Q: What surface of the target does this binder cover?

A: The target is a conjugal transfer protein from Gammaproteobacteria, possibly a single domain of it. The binder, a nanobody, covers a partly nonpolar helix face, the loop that follows it, and polar edges of neighbouring helices. All structures and binding outcomes here are computed, not measured.

Q: Here is the target: MNDIDFTLCSVPMLYSRNKSKEYQERIIKKLTVLLAFMKTNDLLKANPFNSDGSLNKEFIIKKSDATADGVEMFKKVIPGWFSYLDKGGNIDNITRLEKGLEKIRKPA

Here is the starting nanobody: EVQLLESGGGEVQPGGSLRLSCAASGFTFSDYPMSWYRQAPGKQREWVSTIYSSGTTRYAESVKGRFTISRDNAKNTLYLQMSSLRAEDTAVYYCAKKGYEITGDRVRFKDYWGQGTLVTVKP

In silico complex, binder last:
């Protein structure tokens, strides 16, 4: 047995943490913005969106569903962006994601 | 309306150089990753290089060290500097925009392509 295909992000787990409609709508928007950015920047191997463009609420992002850079984003950048949003940050402001990706992709 | 217009193709001897350009309009150029693809006769279109909005670049293994992608966001222009050209680099080169739009809780992914510019490296 080689590597465990661990979970990087679970849409159903994050969605279900709070039953309020406002919270759940914000989780869907947050994950939609994040995962659209990741898919467009070649950070995901799988597609978390349904054919109608809605987020698949049952989608679980495993290590195998991300590129190496995608795994590093979940490790080093995405928690900071979530914290920014939790402090009242603008959900459409992806500057932290963009700059974090730039840092991951620069040669050391 | 997204428009991508490639230019700079032509004939060149092995070991030669060419610079491709792609004029972009119809979107906020600086916000999106931009890519070059190529298609040799009888082959599938293959990825060559991507430059992200961050300025980060990635290259196909076959072109690393010989090709340099760049962008000028003030001129809405994508470039591909090709050097040490080889016969296997002969192809139609396409500029591509990867993108998405979010409306409400929906996302739409859409790739846009130019018409291509031919690069011929003589045997």
């Amino acid at each position: 047995m080689n590597d465990i295909d661990f979970t990087l992000c679970s849409v159903p787990m994050l969605y279900s943490r709070n039953k309020s409609k406002e919270y759940q709508e914000r989780i869907i928007k947050k994950l939609t913005v994040l995962l659209a950015f990741m898919k467009t920047n070649d950070l995901l191997k799988a597609n978390p969106f349904n054919s109608d463009g809605s987020l698949n609420k049952e989608f679980i992002i495993k290590k195998s569903d991300a590129t190496a850079d995608g795994v590093e984003m979940f490790k080093k950048v995405i928690p900071g962006w979530f914290s920014y949003l939790d402090k009242g940050g603008n959900i459409d402001n992806i500057t932290r994601l963009e700059k974090g990706l730039e840092k991951i992709r620069k040669p050391a | 309306e997204v428009q991508l217009l490639e230019s700079g193709g032509g004939e060149v001897q092995p070991g030669g150089s060419l610079r491709l350009s792609c004029a972009a309009s119809g979107f906020t150029f600086s916000d999106y990753p931009m890519s070059w693809y190529r298609q040799a006769p009888g082959k599938q279109r293959e990825w060559v290089s991507t430059i992200y909005s961050s300025g980060t670049t990635r290259y196909a293994e076959s072109v690393k060290g010989r090709f340099t992608i760049s962008r000028d966001n003030a001129k809405n222009t994508l470039y591909l500097q090709m050097s040490s050209l080889r016969a296997e680099d002969t192809a139609v080169y396409y500029c591509a925009k990867k993108g998405y739009e979010i409306t409400g809780d929906r996302v739409r992914f859409k790739d846009y392509w130019g018409q291509g510019t031919l690069v011929t490296v003589k045997p």

How do they meet?

A: With each chain numbered sequentially, not by an antibody scheme, CDR3 lies along the target helix from Thr32 to Thr40 and reaches the loop around Phe49 and Gly53. CDR2 meets target Asn41, Asp42, Asp69, Glu102 and Arg105. Each variant is compared with the best design so far, the parent sequence.

Q: What does G99Q do in CDR3?

A: The binder's Gly99 only grazes target Thr40. The substitution is predicted to boost binding, and it joins the parent sequence. Gln99 makes equally little contact with Thr40, so the contacts do not explain the gain.

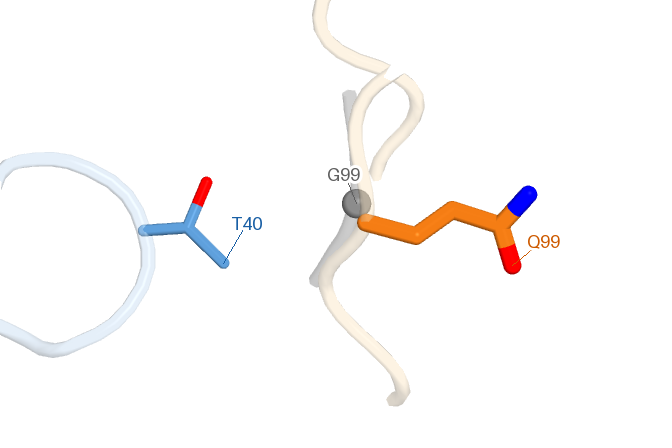
G99Q beside target Thr40, with the old side chain in gray, the new one in orange and target residues in blue. Dashes in these pictures mark polar contacts in a single prediction; only those that persist from model to model count as bonds in the text.

Q: And Y100P, next door?

A: The binder's Tyr100 rests against target Ala36, Phe37 and Thr40. Proline is predicted to diminish binding sharply. No reliable bound arrangement emerges, probably because the aromatic cover over the helix is gone, and proline may also distort the loop.

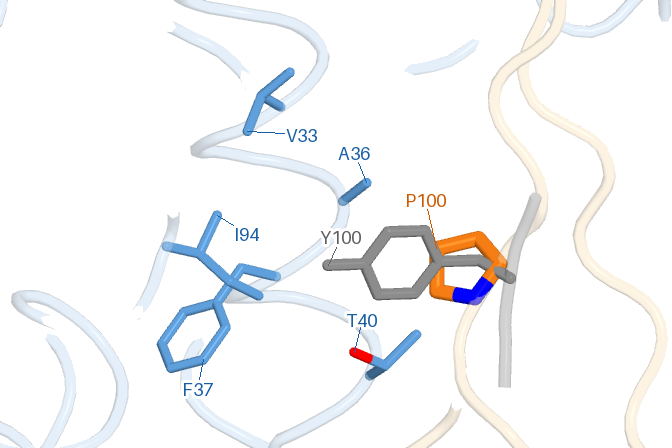
Y100P with target Val33, Ala36, Phe37, Thr40 and Ile94.

Q: How does V107L fare?

A: Val107, in CDR3, sits against target Ala36 and Phe49, and its backbone hydrogen-bonds to that of target Gly53. Predicted binding is greatly diminished. The variant cannot be placed with confidence, which suggests that leucine, though still hydrophobic, is too large here.

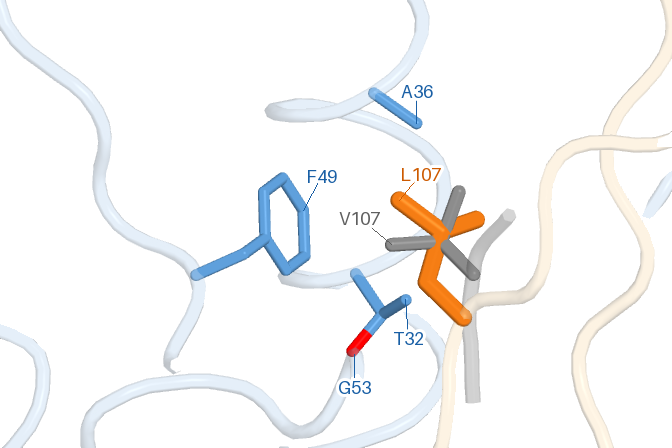
V107L with target Thr32, Ala36, Phe49 and Gly53.

Q: What about V107I?

A: This replaces the same valine against target Ala36 and Phe49, and it too is predicted to diminish binding severely. There is no dependable complex to inspect. Isoleucine keeps valine's branching and adds just one carbon, so the fit appears very tight.

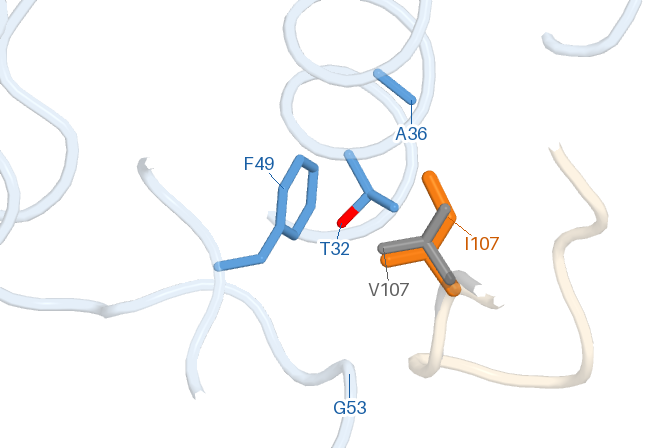
V107I near target Ala36, Phe49 and Gly53.

Q: What happens with G104Y?

A: Gly104, in CDR3, just brushes target Lys29. Predicted binding is essentially unchanged, and the parent sequence keeps glycine. Tyr104 forms a backbone hydrogen bond with Lys29, while binder Arg106 loses its packing against target Asp52, so the effects may cancel.

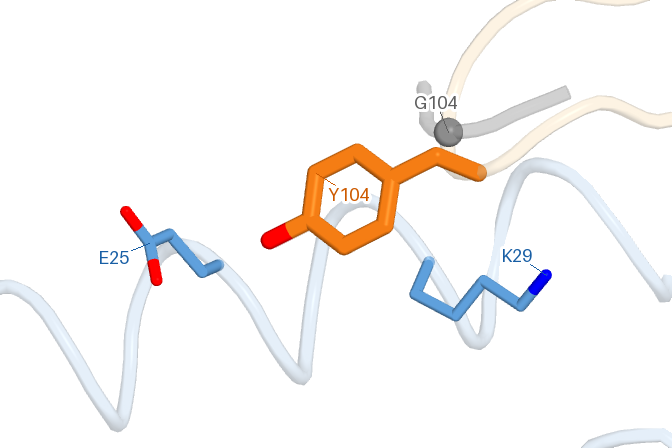
G104Y with target Glu25 and Lys29.

Q: And V107W?

A: Tryptophan replaces the binder valine nestled by target Ala36 and Phe49. It is predicted to diminish binding drastically, with no convincing docked structure. The double ring probably cannot fit while the backbone stays paired with target Gly53.

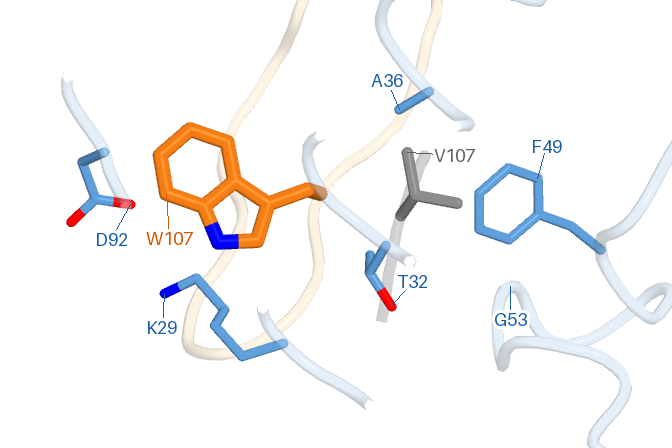
V107W laid onto the parent's pose, with target Thr32, Ala36, Phe49 and Gly53.

Q: What does Y100L do?

A: It removes the binder's ring from target Ala36, Phe37 and Thr40. Modelled binding is heavily diminished, and the variant's placement is uncertain. Leucine lacks proline's backbone restriction, so the two results together point to a need for the tyrosine side chain itself.

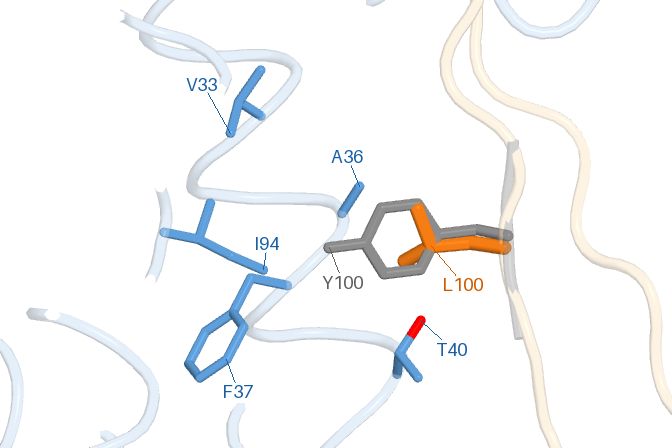
Y100L near target Val33, Ala36, Phe37 and Thr40.

Q: How about S54N, in CDR2?

A: The binder's Ser54 scarcely reaches target Glu102. Binding is predicted to hold level, so serine stays. Asn54 does hydrogen-bond to Glu102, but such a bond may gain little over those both groups can make with water.

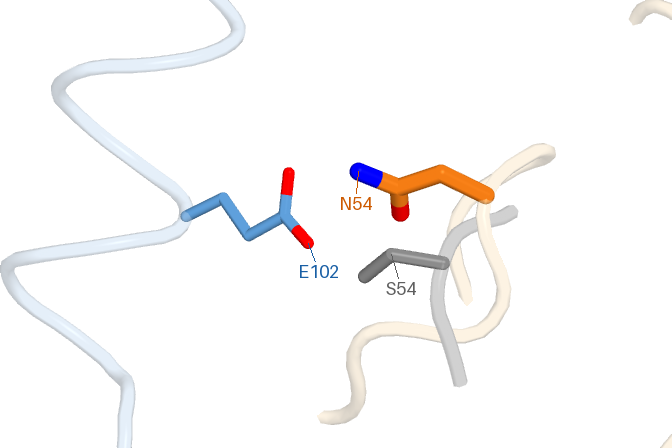
S54N beside target Glu102.

Q: What comes of R106L, in CDR3?

A: The binder's Arg106 lies against target Asp52 and Ser54, forming a salt bridge with the aspartate. Leucine leaves predicted binding about the same and is not adopted. Leu106 leans on target Gly53 and Ser54, and binder Gly104 gains a backbone hydrogen bond with target Lys29. These contacts may make up for the salt bridge.

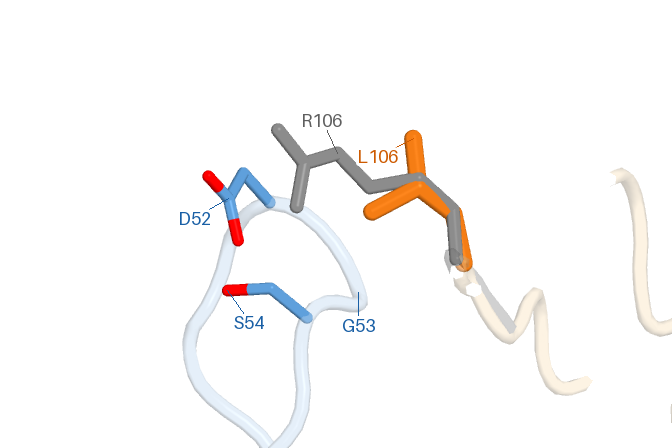
R106L with target Asp52, Gly53 and Ser54.

Q: And G104I?

A: The binder's Gly104 has only a glancing contact with target Lys29. Isoleucine is predicted to diminish binding. It too hardly touches Lys29. Elsewhere, binder Tyr52 gains a hydrogen bond to target Asn41 and binder Thr56 settles against target Glu102, while binder Arg106 loses its packing with target Asp52. These mixed shifts give no clear explanation, though a side chain branched so near the backbone may strain the loop more than tyrosine does.

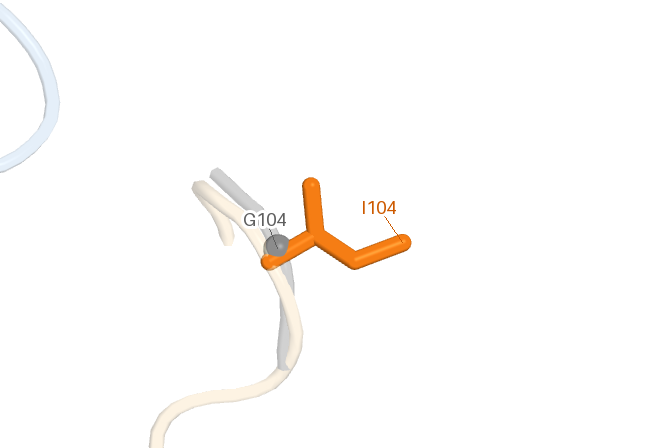
G104I, with no target residue close enough to be drawn.

Q: What about F109Y?

A: Phe109, in CDR3, presses against target Ala36, Lys39 and Phe49. Adding a hydroxyl is predicted to diminish binding steeply. No trustworthy complex results, perhaps because this largely nonpolar site offers the hydroxyl neither room nor a hydrogen-bond partner.

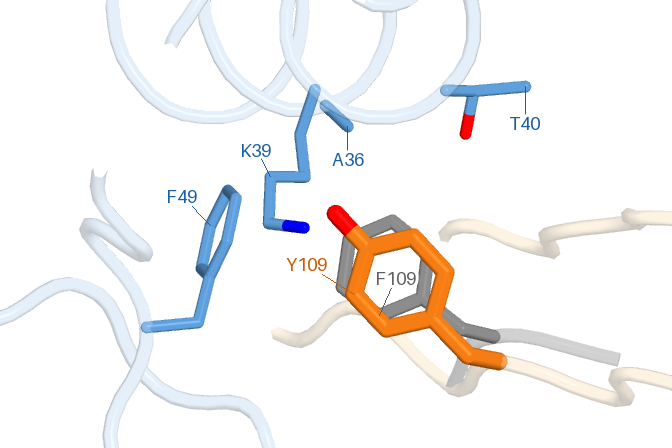
F109Y with target Ala36, Lys39, Thr40 and Phe49.

Q: How does R106G turn out?

A: It strips away the binder side chain that meets target Asp52 and Ser54. Expected binding is greatly diminished, with no well-defined bound position. Since leucine is tolerated, lost packing or added loop flexibility is a likelier cause than lost charge.

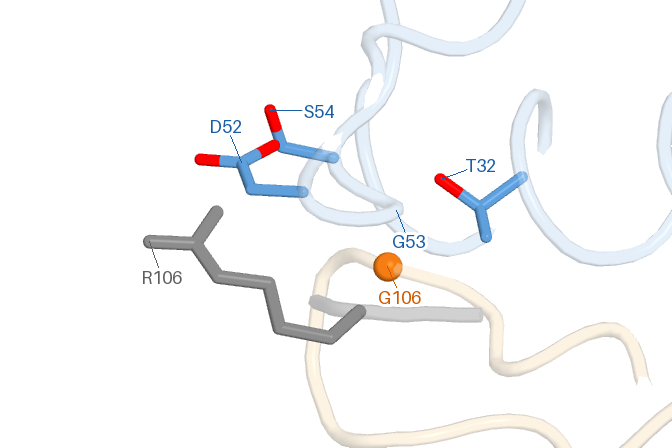
R106G with target Thr32, Asp52, Gly53 and Ser54.

Q: And V107H?

A: Histidine takes the binder valine's place by target Ala36 and Phe49. This is predicted to diminish binding by a wide margin, leaving no credible contacts to examine. A larger, polar ring is probably a poor match for a small hydrophobic site.

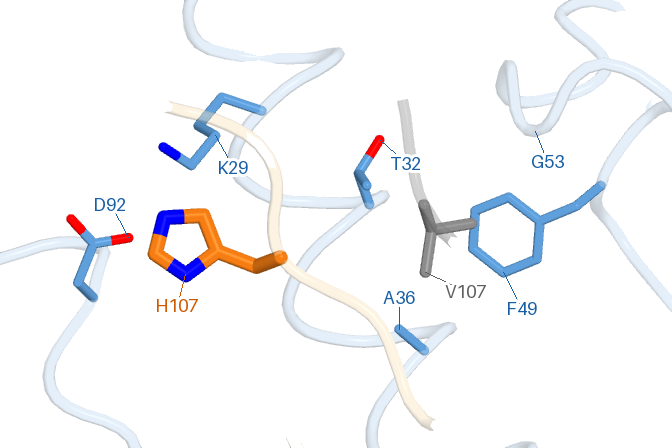
V107H laid onto the parent's pose, with target Thr32, Ala36, Phe49 and Gly53.

Q: What does T56E do in CDR2?

A: The binder's Thr56 lightly touches target Glu102, Arg105 and Lys106. Predicted binding hardly moves, and threonine is retained. Glu56 lies against target Glu102 and Lys106, but repulsion between the glutamates may offset the closer contact.

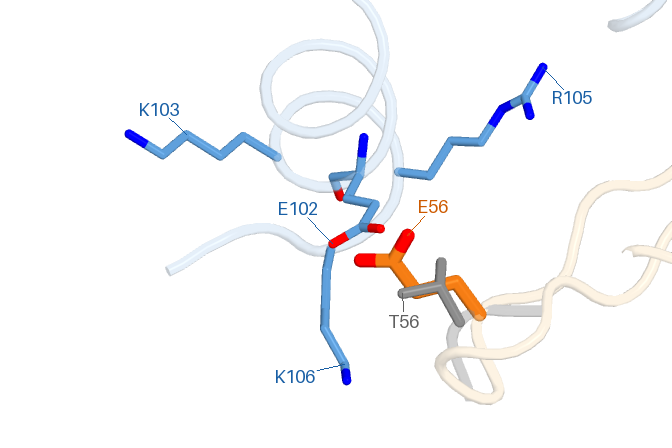
T56E with target Glu102, Lys103, Arg105 and Lys106.

Q: And K98R, in CDR3?

A: The binder's Lys98 forms a salt bridge with target Asp42. No real change in binding is predicted, so lysine remains. Arg98 keeps the bridge, which probably explains the tolerance, although it approaches the positive target Lys39 and binder Arg106 no longer packs against target Asp52.

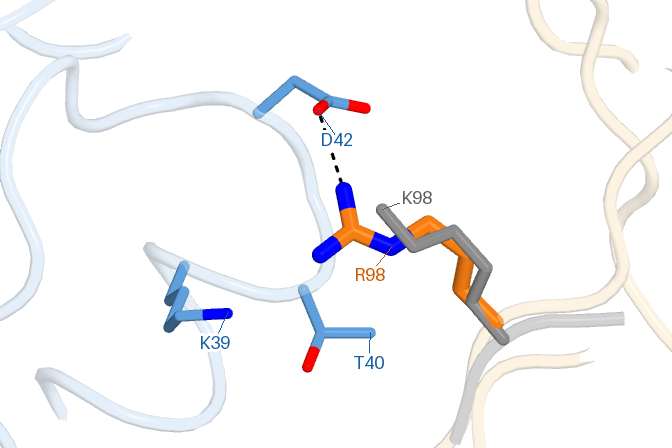
K98R with target Lys39, Thr40 and Asp42.

Q: What happens with V107Y?

A: The binder again gives up the valine that touches target Ala36 and Phe49 and pairs with Gly53. Computed binding is strongly diminished, and no bound arrangement is reliable. Like the other replacements here, tyrosine is bigger than valine, making crowding the likely shared cause.

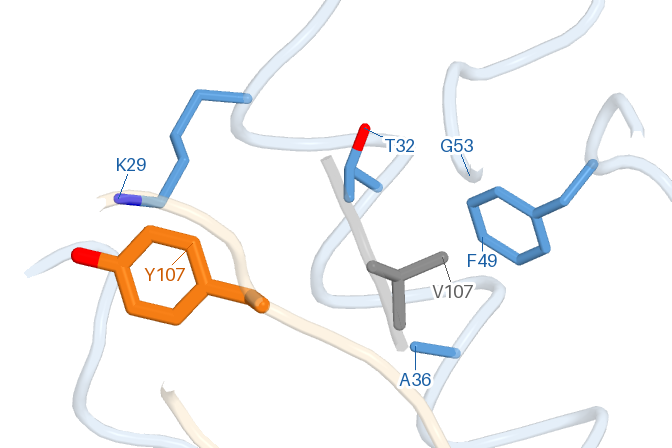
V107Y laid onto the parent's pose, with target Thr32, Ala36, Phe49 and Gly53.

Q: How about R106S?

A: Serine replaces the binder arginine that spans target Asp52 and Ser54. It is predicted to diminish binding, though less than glycine does. Ser106 hydrogen-bonds to the backbone of Asp52 but lacks the packing of arginine or leucine, which suggests that this position needs some bulk.

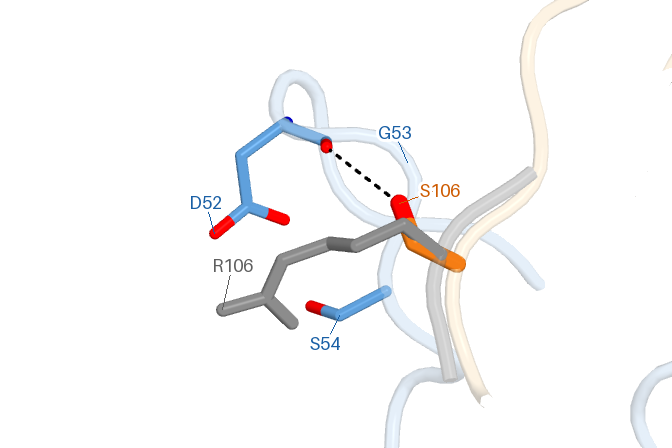
R106S with target Asp52, Gly53 and Ser54.

Q: What does P33M do in CDR1?

A: The binder's Pro33 has no consistent contact with the target. Methionine is predicted to boost binding greatly and enters the parent sequence. Met33 rests against target Asn41, binder Tyr52 gains a hydrogen bond to that residue, and binder Arg58 hydrogen-bonds to the backbone of target Asn41 and Asp42. Target Arg105 loses its packing with Tyr52 but also its close like-charge approach to Arg58. The longer side chain may fill a gap and help CDR2 settle, and removing proline may contribute too.

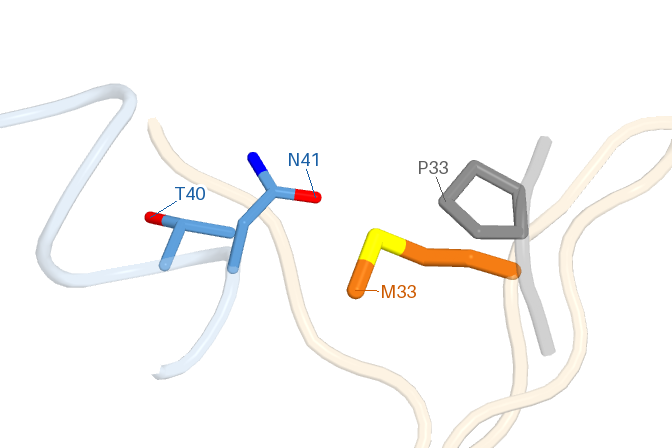
P33M with target Thr40 and Asn41.

Q: Which design is best overall?

A: The one carrying G99Q and P33M. Its predicted binding is far better than that of the starting nanobody, although confidence in the modelled interface is only moderate.

Its sequence is: EVQLLESGGGEVQPGGSLRLSCAASGFTFSDYMMSWYRQAPGKQREWVSTIYSSGTTRYAESVKGRFTISRDNAKNTLYLQMSSLRAEDTAVYYCAKKQYEITGDRVRFKDYWGQGTLVTVKP

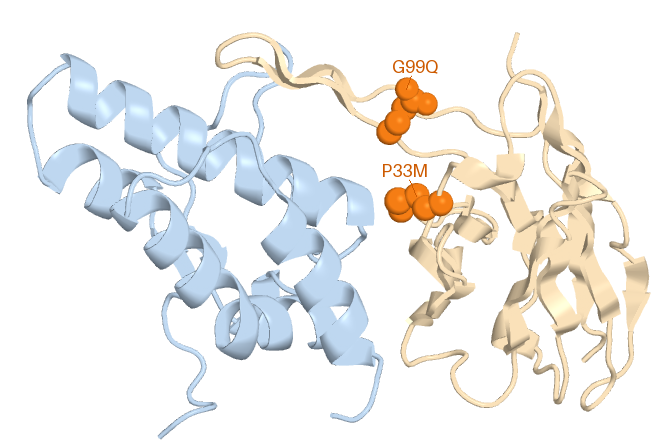
The whole final complex, with the target in pale blue, the binder in pale orange and the side chains from P33M and G99Q as orange spheres.

Q: So what does this target want from a binder?

A: The predictions favor a closely fitted hydrophobic core in CDR3: Tyr100 over target Ala36, Phe37 and Thr40, with a small Val107 and a nonpolar Phe109 against target Ala36 and Phe49. The backbone of Val107 pairs with target Gly53. Binder position 106 suits a side chain long enough to lie against the target loop, whether charged or not.

Around target Asn41 and Asp42, they favor methionine at binder position 33, hydrogen bonds from Tyr52 and Arg58, and a positive side chain at 98. Glutamine is preferred to glycine at 99, for unclear reasons. The extra contacts from binder Asn54, Glu56 and Tyr104 bring no predicted benefit.

On the binder, the predictions argue against enlarging Val107 by even one carbon, replacing Tyr100 with leucine or proline, adding a hydroxyl to Phe109, shrinking position 106 to serine or glycine, and putting isoleucine at 104.